# Helices 3 and 4 against a nucleotidyltransferase domain: a substitution-by-substitution reading

## The surface being covered

The patch of target under this binder is part greasy and part acidic: a helix lined with glutamates and hydrophobic side chains, a strand next to it, and the loops that join them. The target is a nucleotidyltransferase domain-containing protein, and the sequence below may be only one domain of it. The binder is a 77-residue minibinder.

Target sequence: MMKEGTVDPEVLEEIIRRIVACSNPEKIVLFGSGARGEMGPASDIDLLVIKSGEFDAGSLTEEIYMNLIGIGKAVDIIVISSLDMERFRNSPYFIVYPALQQGREVYHAGEVST

Starting binder: SRAERVLELLERLRGESGEEQMRLIREIESELRKLAEENPDYQNIERAFYRWVAMGKDPKGLASLIRLFRRFKEALQ

Modelled complex:
Amino acid sequence: MMKEGTVDPEVLEEIIRRIVACSNPEKIVLFGSGARGEMGPASDIDLLVIKSGEFDAGSLTEEIYMNLIGIGKAVDIIVISSLDMERFRNSPYFIVYPALQQGREVYHAGEVST
Amino acid sequence: SRAERVLELLERLRGESGEEQMRLIREIESELRKLAEENPDYQNIERAFYRWVAMGKDPKGLASLIRLFRRFKEALQ
């Protein structure tokens, strides 16, 4: 049973695994009602996927959604480059500005193990 | 099928603007909602469509959505 107001941790972990497997992102940020602990039953999970290097955002978004088939949750995906994040992180007119200010990082590409 | 109808509407949306574009968008939203009620696996493509509308209805984004929808339809048959 999903806890009221928060994202089910097991479901979130599986979503993250699927996104990482197909997109190898630098980080993933949970934002919106999920990050604030304010989810209702009809809320979607809002995720910002930040990837470095060269890629086609449209194609990557396609692959992410294909890999989420069967997850059983409504997930809203925004993909941006690390470069665009850095360029626009302080612009209040950038559509992902609230995610960057109020979101919670739920995945970061790891360092080399010790 | 409802999935076939949505695909037809999406293809028709290509190259449209103005009032006809908005009419088609509203019809697609209605049909996608019904499709996602019938098969919850379509919920995420419904989200992708809403995102495309919110981000300015870019023609390349629509082409990507149509490809995605075809892939969903094939996978879910």

Everything here is computed, not measured: the structures are models, and each effect comes from comparing how a structure prediction model scores the interface before and after the change.

Two binder helices do the work. On helix 3, D41 packs on the target's I69 and hydrogen-bonds to the backbone of G70. N44 sits against Y65 and V75, and its side chain hydrogen-bonds to the V75 backbone. R47 lies on D44, A48 on Y65 and M55 on I95, while R51 pairs with D76 and packs on I78. On helix 4, R67 and R71 face the target's E62 and E63, and L68 and F72 cover Y65 and M66. The starting binder is the first incumbent, and each round below is compared with the incumbent of that moment.

## The Y65 and V75 side, and the helix 4 arginines

The first round is A48->L/S64->N/R71->P. In the incumbent, A48 packs on the target's Y65, S64 only brushes G58 and E62, and R71 forms salt bridges with E62 and E63 while packing on M66. The modelled interface deteriorates, and the incumbent stays. The new complex is not predicted confidently, so its contacts can't be read. Proline removes the arginine's positive charge and tends to disrupt helices, which may contribute, but three substitutions share the result.

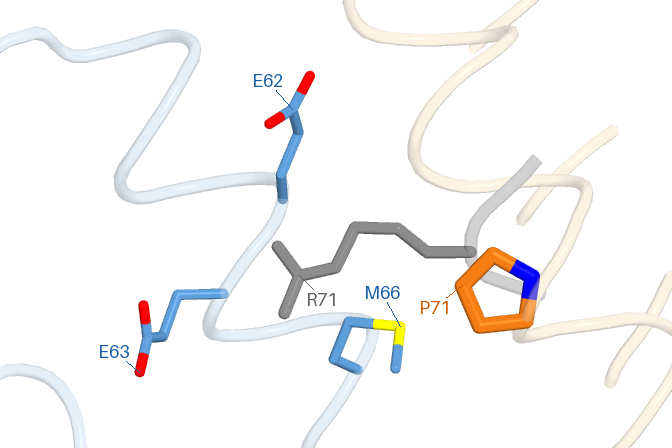
Close-up of R71->P near the target's E62, E63 and M66, with the old side chain in gray, the new one in orange and the target's residues in blue. Throughout, dashed lines are the polar contacts of just the one model drawn; the text counts only contacts that most of the models share.

Next comes M22->E/N39->Q. M22 is on helix 2 and N39 in a loop, and neither has a steady contact with the target. The predicted effect is positive, and the pair is carried forward. The new side chains don't touch the target either, so the contacts don't explain the gain.

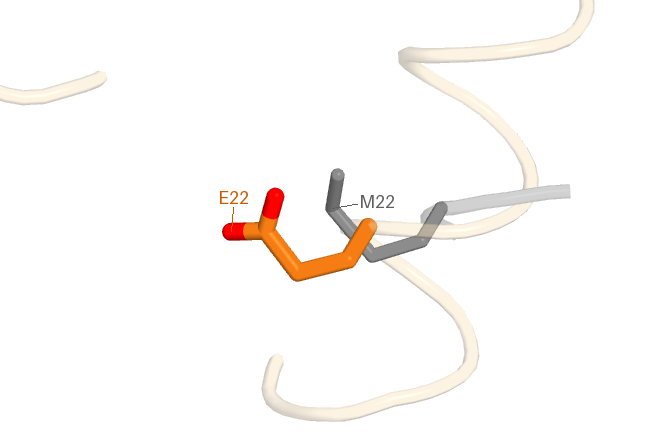
Close-up of M22->E, where no target residue is close enough to be drawn.

The following round returns to the interface with D41->E/N44->T/R71->Y. D41 hydrogen-bonds to the backbone of the target's G70, N44 packs on Y65 and hydrogen-bonds to the V75 backbone, and R71 holds E62 and E63 while packing on E62 and M66. Predicted binding is greatly reduced, so the incumbent stands. No trustworthy arrangement emerges for the variant. Tyrosine can't replace arginine's charge beside two glutamates, a plausible part of the loss, though the round can't separate the three changes.

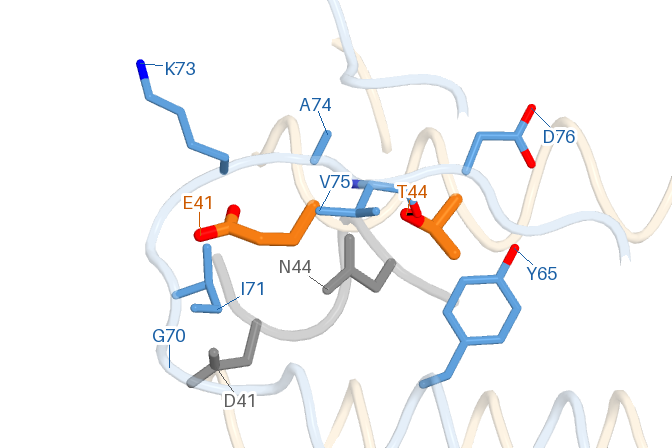
Close-up of N44->T and D41->E, with the target's Y65, G70, I71, K73, A74, V75 and D76 drawn.

N44->I/G56->A/R71->A comes at two of the same positions. N44 and R71 have the contacts just described, and G56 sits in a loop with no steady target contact. This variant is expected to be a much weaker binder and is dropped. Its pose is again too uncertain to interpret. Isoleucine can't make a side-chain hydrogen bond and alanine carries no charge, so both polar links are probably lost, but their shares are unknown.

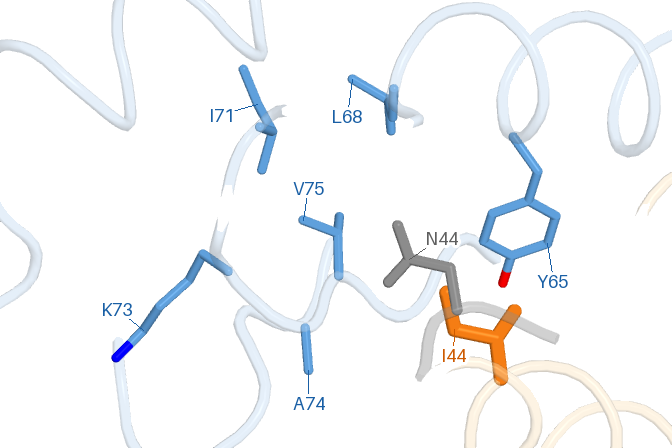
Close-up of N44->I, with the target's Y65, L68, I71, K73, A74 and V75 drawn.

## The strand at D76 and I78

A single substitution comes next, R51->I, in the middle of helix 3. R51 forms a salt bridge with the target's D76 and packs on I78. The modelled interface improves, and I51 joins the incumbent. The isoleucine packs on both D76 and I78. Elsewhere, R47 now forms a salt bridge with D76 and packs on A74, and N44 adds a hydrogen bond to the K73 backbone. A likely reading is that a greasy side chain suits I78 better, while R47 supplies the charge that D76 would otherwise miss.

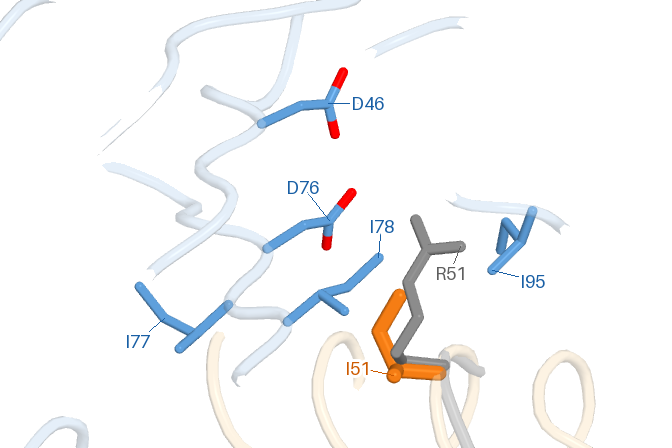
Close-up of R51->I, with the target's D46, D76, I77, I78 and I95 drawn.

Position 51 changes again in Q43->M/I51->N/F69->H. Q43 packs on the target's A74, I51 on D76 and I78, and F69 on helix 4 has no steady target contact. The predicted effect is negative, and the incumbent is kept. M43 still packs on A74, and N51 hydrogen-bonds to D76 but no longer packs on I78. D41 gains packing on I69, whereas N44 loses its bond to the K73 backbone, R47 its packing on A74 and S64 its packing on G58. Polar asparagine is probably a poor partner for I78, though it isn't tested alone here.

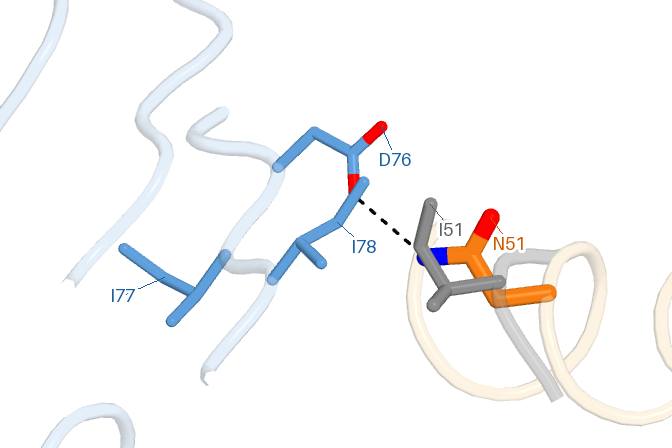
Close-up of I51->N, with the target's D76, I77 and I78 drawn.

## The acidic helix: E62, E63 and their greasy neighbours

A48->L/R67->K/R71->H brings both helix 4 arginines into play. A48 packs on the target's Y65, R67 forms a salt bridge with E62, and R71 pairs with E62 and E63 while packing on E62 and M66. Predicted binding drops sharply, and the incumbent remains. The model can't place this variant with confidence. Histidine is mostly uncharged at neutral pH, so weaker pairing with the glutamates may matter, but the larger residue at 48 and the lysine at 67 can't be ruled out.

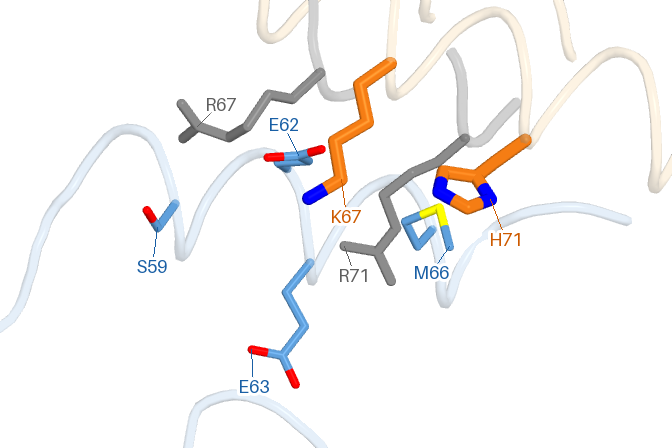
Close-up of R71->H and R67->K, with the target's S59, E62, E63 and M66 drawn.

One substitution follows, I51->L, at the position that packs on D76 and I78. The variant is expected to be a weaker binder, and I51 stays. Leucine packs on the same two target residues, but N44 loses its hydrogen bond to the K73 backbone. Since the two side chains are equally greasy and have the same number of atoms, their different branching is the likeliest cause.

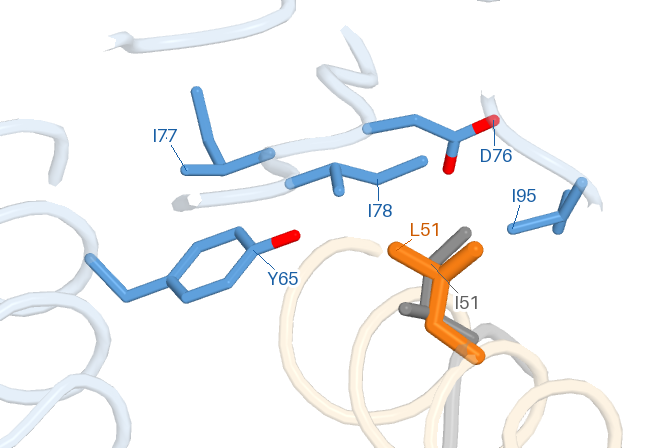
Close-up of I51->L, with the target's Y65, D76, I77, I78 and I95 drawn.

I51->V/L68->E/R71->H combines both helices. I51 has its usual contacts, the binder's L68 packs on the target's E62, Y65 and M66, and R71 pairs with E62 and E63. The modelled interface deteriorates badly, so nothing is carried forward. The new contacts can't be resolved. Placing a glutamate next to the target's E62 probably sets like charges against each other, though the other two changes may also contribute.

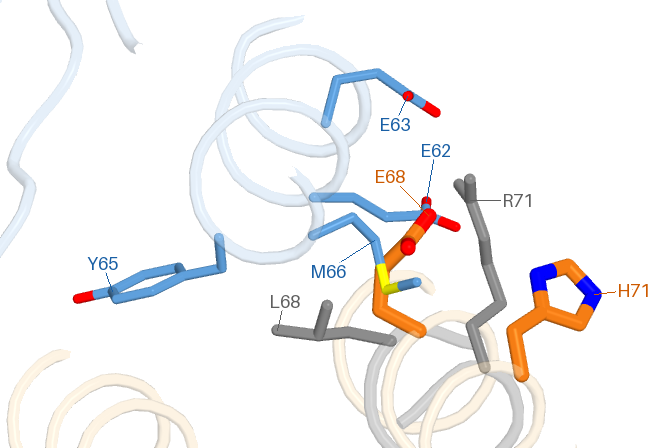
Close-up of L68->E and R71->H, with the variant laid onto the earlier design's pose and the target's E62, E63, Y65 and M66 drawn.

L68->Y then tests that position by itself, where the incumbent's leucine packs on E62, Y65 and M66. The predicted effect is strongly negative, and L68 is retained. No reliable pose is available, but with only one change the loss belongs to the tyrosine. It is bulkier and more polar than leucine, and may not fit the space.

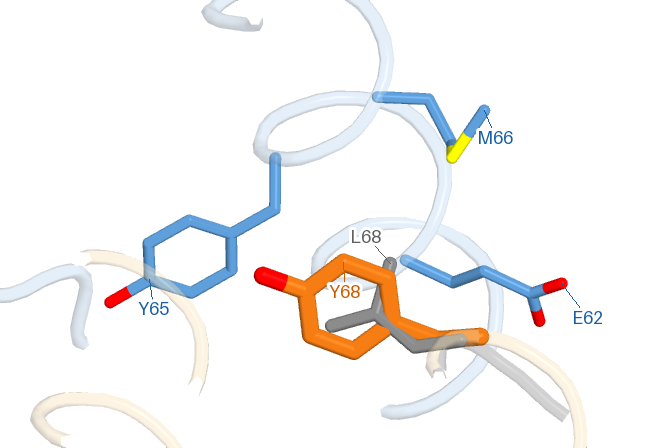
Close-up of L68->Y, with the variant laid onto the earlier design's pose and the target's E62, Y65 and M66 drawn.

## The K73 and A74 loop, and back to the strand

S30->E/Q43->M/A54->L spreads across helices 2 and 3. S30 has no steady target contact, Q43 packs on the target's A74, and A54 just grazes I95. Predicted binding is improved, and all three changes enter the incumbent. M43 packs on K73 and A74, and L54 now packs on I95, while E30 remains clear of the target. Extra greasy contact from M43 and L54 is a reasonable explanation, but the round doesn't show which change matters.

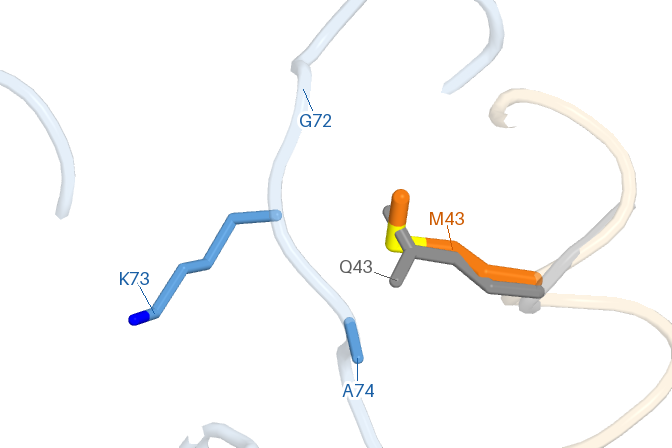
Close-up of Q43->M, with the target's G72, K73 and A74 drawn.

N44->S is a clean test of the asparagine, which packs on the target's Y65 and whose side chain hydrogen-bonds to the backbones of K73 and V75. This is predicted to be a far weaker binder, so N44 stays. Serine keeps the packing on Y65 but makes neither hydrogen bond. M43 also loses K73, and R47 loses its packing on A74 and V75. Serine is polar too, so its shorter side chain is the probable problem.

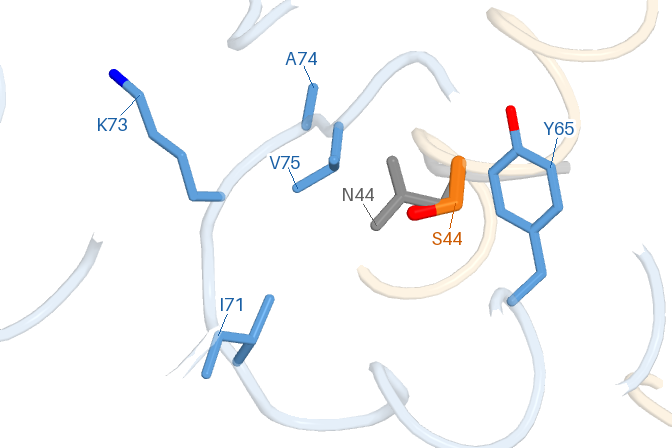
Close-up of N44->S, with the target's Y65, I71, K73, A74 and V75 drawn.

I51->K puts a positive charge where isoleucine packs on D76 and I78. The modelled interface is much worse, and the incumbent holds. K51 does form a salt bridge with D76, but the packing on I78 is gone. D41 gains packing on I69, while M43 loses A74, N44 the K73 backbone and R47 its packing on V75. The new charge pair apparently doesn't repay the lost greasy contact.

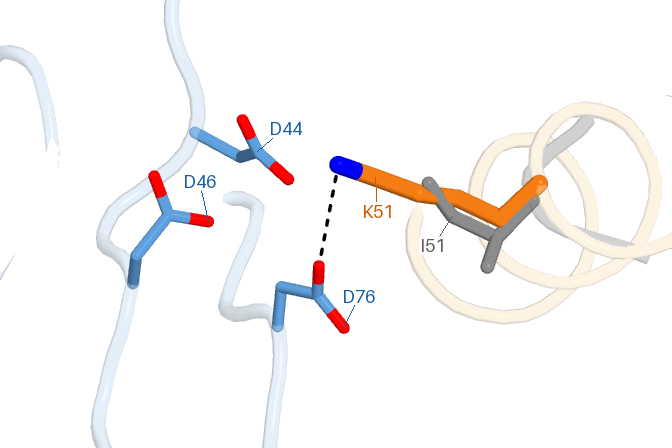
Close-up of I51->K, with the old binder laid onto the new pose and the target's D44, D46 and D76 drawn.

## From Y65 to the I95 loop

L68->M/F72->H/L76->I changes three helix 4 residues. L68 packs on the target's E62, Y65 and M66, F72 on Y65, M66 and I69, and L76 skims I69. Predicted binding falls steeply, and the incumbent is unchanged. The variant's pose isn't dependable. Histidine is more polar than phenylalanine, which may suit this greasy area less well, but the round doesn't isolate it.

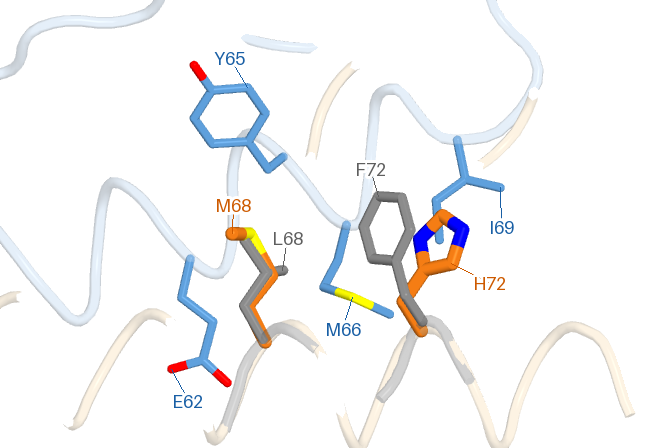
Close-up of L68->M and F72->H, with the target's E62, Y65, M66 and I69 drawn.

M43->Y/L54->Y/F72->M touches both helices. M43 packs on K73 and A74, L54 on I95, and F72 on Y65, M66 and I69. The outcome is a large predicted loss, and these changes are discarded. With no confident model of the complex, the contacts offer no explanation. Two added tyrosines bring bulk, and methionine removes an aromatic ring, so either could be involved.

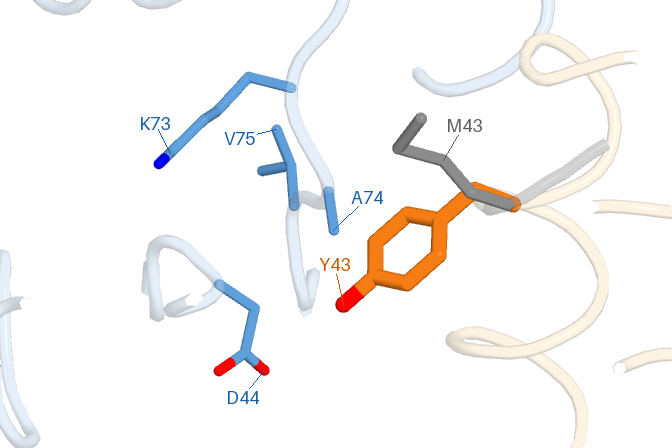
Close-up of M43->Y, with the variant laid onto the earlier design's pose and the target's D44, K73, A74 and V75 drawn.

E29->R/E30->S/R70->E works at positions without steady target contacts, two on helix 2 and one on helix 4. The predicted effect is positive, and the trio becomes part of the incumbent, returning position 30 to its original serine. None of the new residues reaches the target. D41 gains packing on I69, but M43 loses K73 and A74, so the contacts give no clear reason for the improvement.

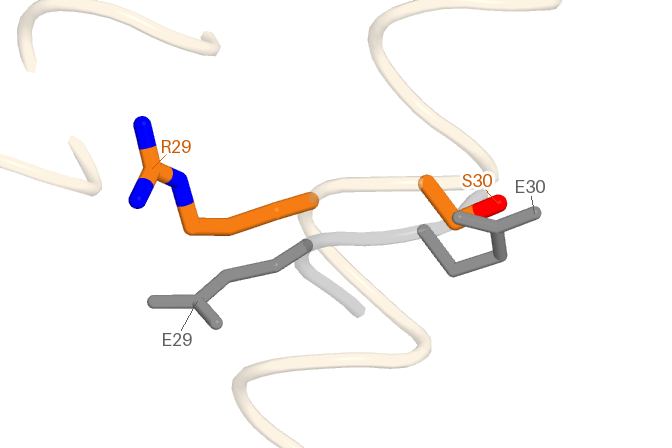
Close-up of E29->R and E30->S, where no target residue is close enough to be drawn.

N44->I/S64->K/R67->H returns to three contact positions. N44 packs on Y65 and bonds to the backbones of K73 and V75, S64 packs on G58, and R67 packs on E62 and forms a salt bridge with it. The modelled interface deteriorates severely, leaving the incumbent in place. I44 packs on the target's Y65 and L68 but makes no hydrogen bonds, K64 still packs on G58, and H67 has a hydrogen bond to E62 instead of the salt bridge. Lost polar links at 44 and 67 are the likely cause, with their shares unresolved.

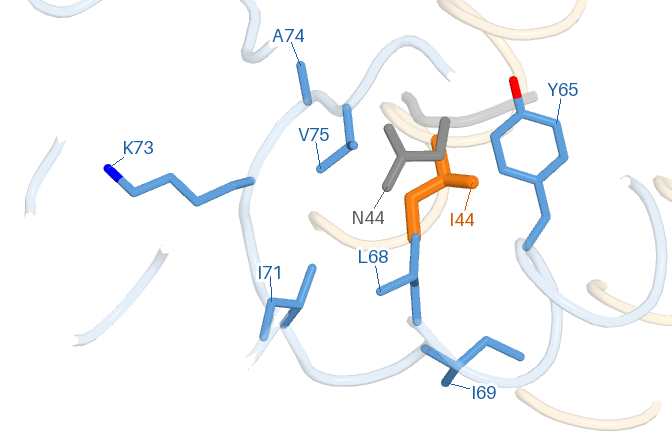
Close-up of N44->I, with the target's Y65, L68, I69, I71, K73, A74 and V75 drawn.

The overall best is therefore the incumbent that includes E29->R/E30->S/R70->E. It is predicted to be a far stronger binder than the starting design.

Final binder: SRAERVLELLERLRGESGEEQERLIREIRSELRKLAEEQPDYMNIERAFYIWVLMGKDPKGLASLIRLFERFKEALQ

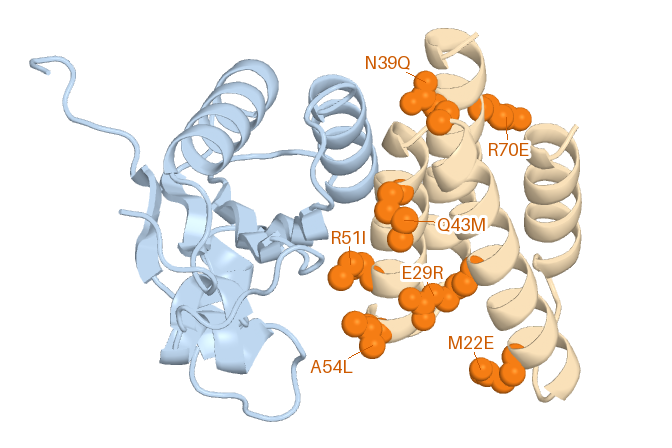
The whole final complex, with the target in pale blue, the binder in pale orange and the side chains that differ from the start as orange spheres.

## What this target wants from a binder

The clearest lesson concerns N44. The predictions favor a side chain that packs on Y65 and also hydrogen-bonds to the backbones of K73 and V75. Serine alone is much worse, and the rounds containing threonine or isoleucine fail too.

Opposite D76 and I78, they favor isoleucine at position 51. It beats arginine, leucine and lysine in single substitutions, so neither charge nor greasiness alone is enough. Asparagine and valine appear only in losing combinations. R47 can cover the acidic side, pairing with D44 and D76 in the final model, though it is never varied.

Against E62, Y65 and M66, leucine at position 68 is favored. Tyrosine alone is strongly unfavorable, while glutamate and methionine fail only alongside other changes. F72 gives greasy, aromatic cover to Y65, M66 and I69, and both rounds that replace it lose.

Facing E62 and E63, positive charge at R67 and R71 looks valuable. Every round that alters either one loses, but neither is tested alone, so this remains a strong suspicion. The same caution applies to A48, D41 and S64.

Finally, residues away from the interface deserve attention: two improving rounds change only such positions, for reasons the contacts don't reveal. What to avoid is clearer: shortening N44, swapping I51 for a charge, or crowding L68.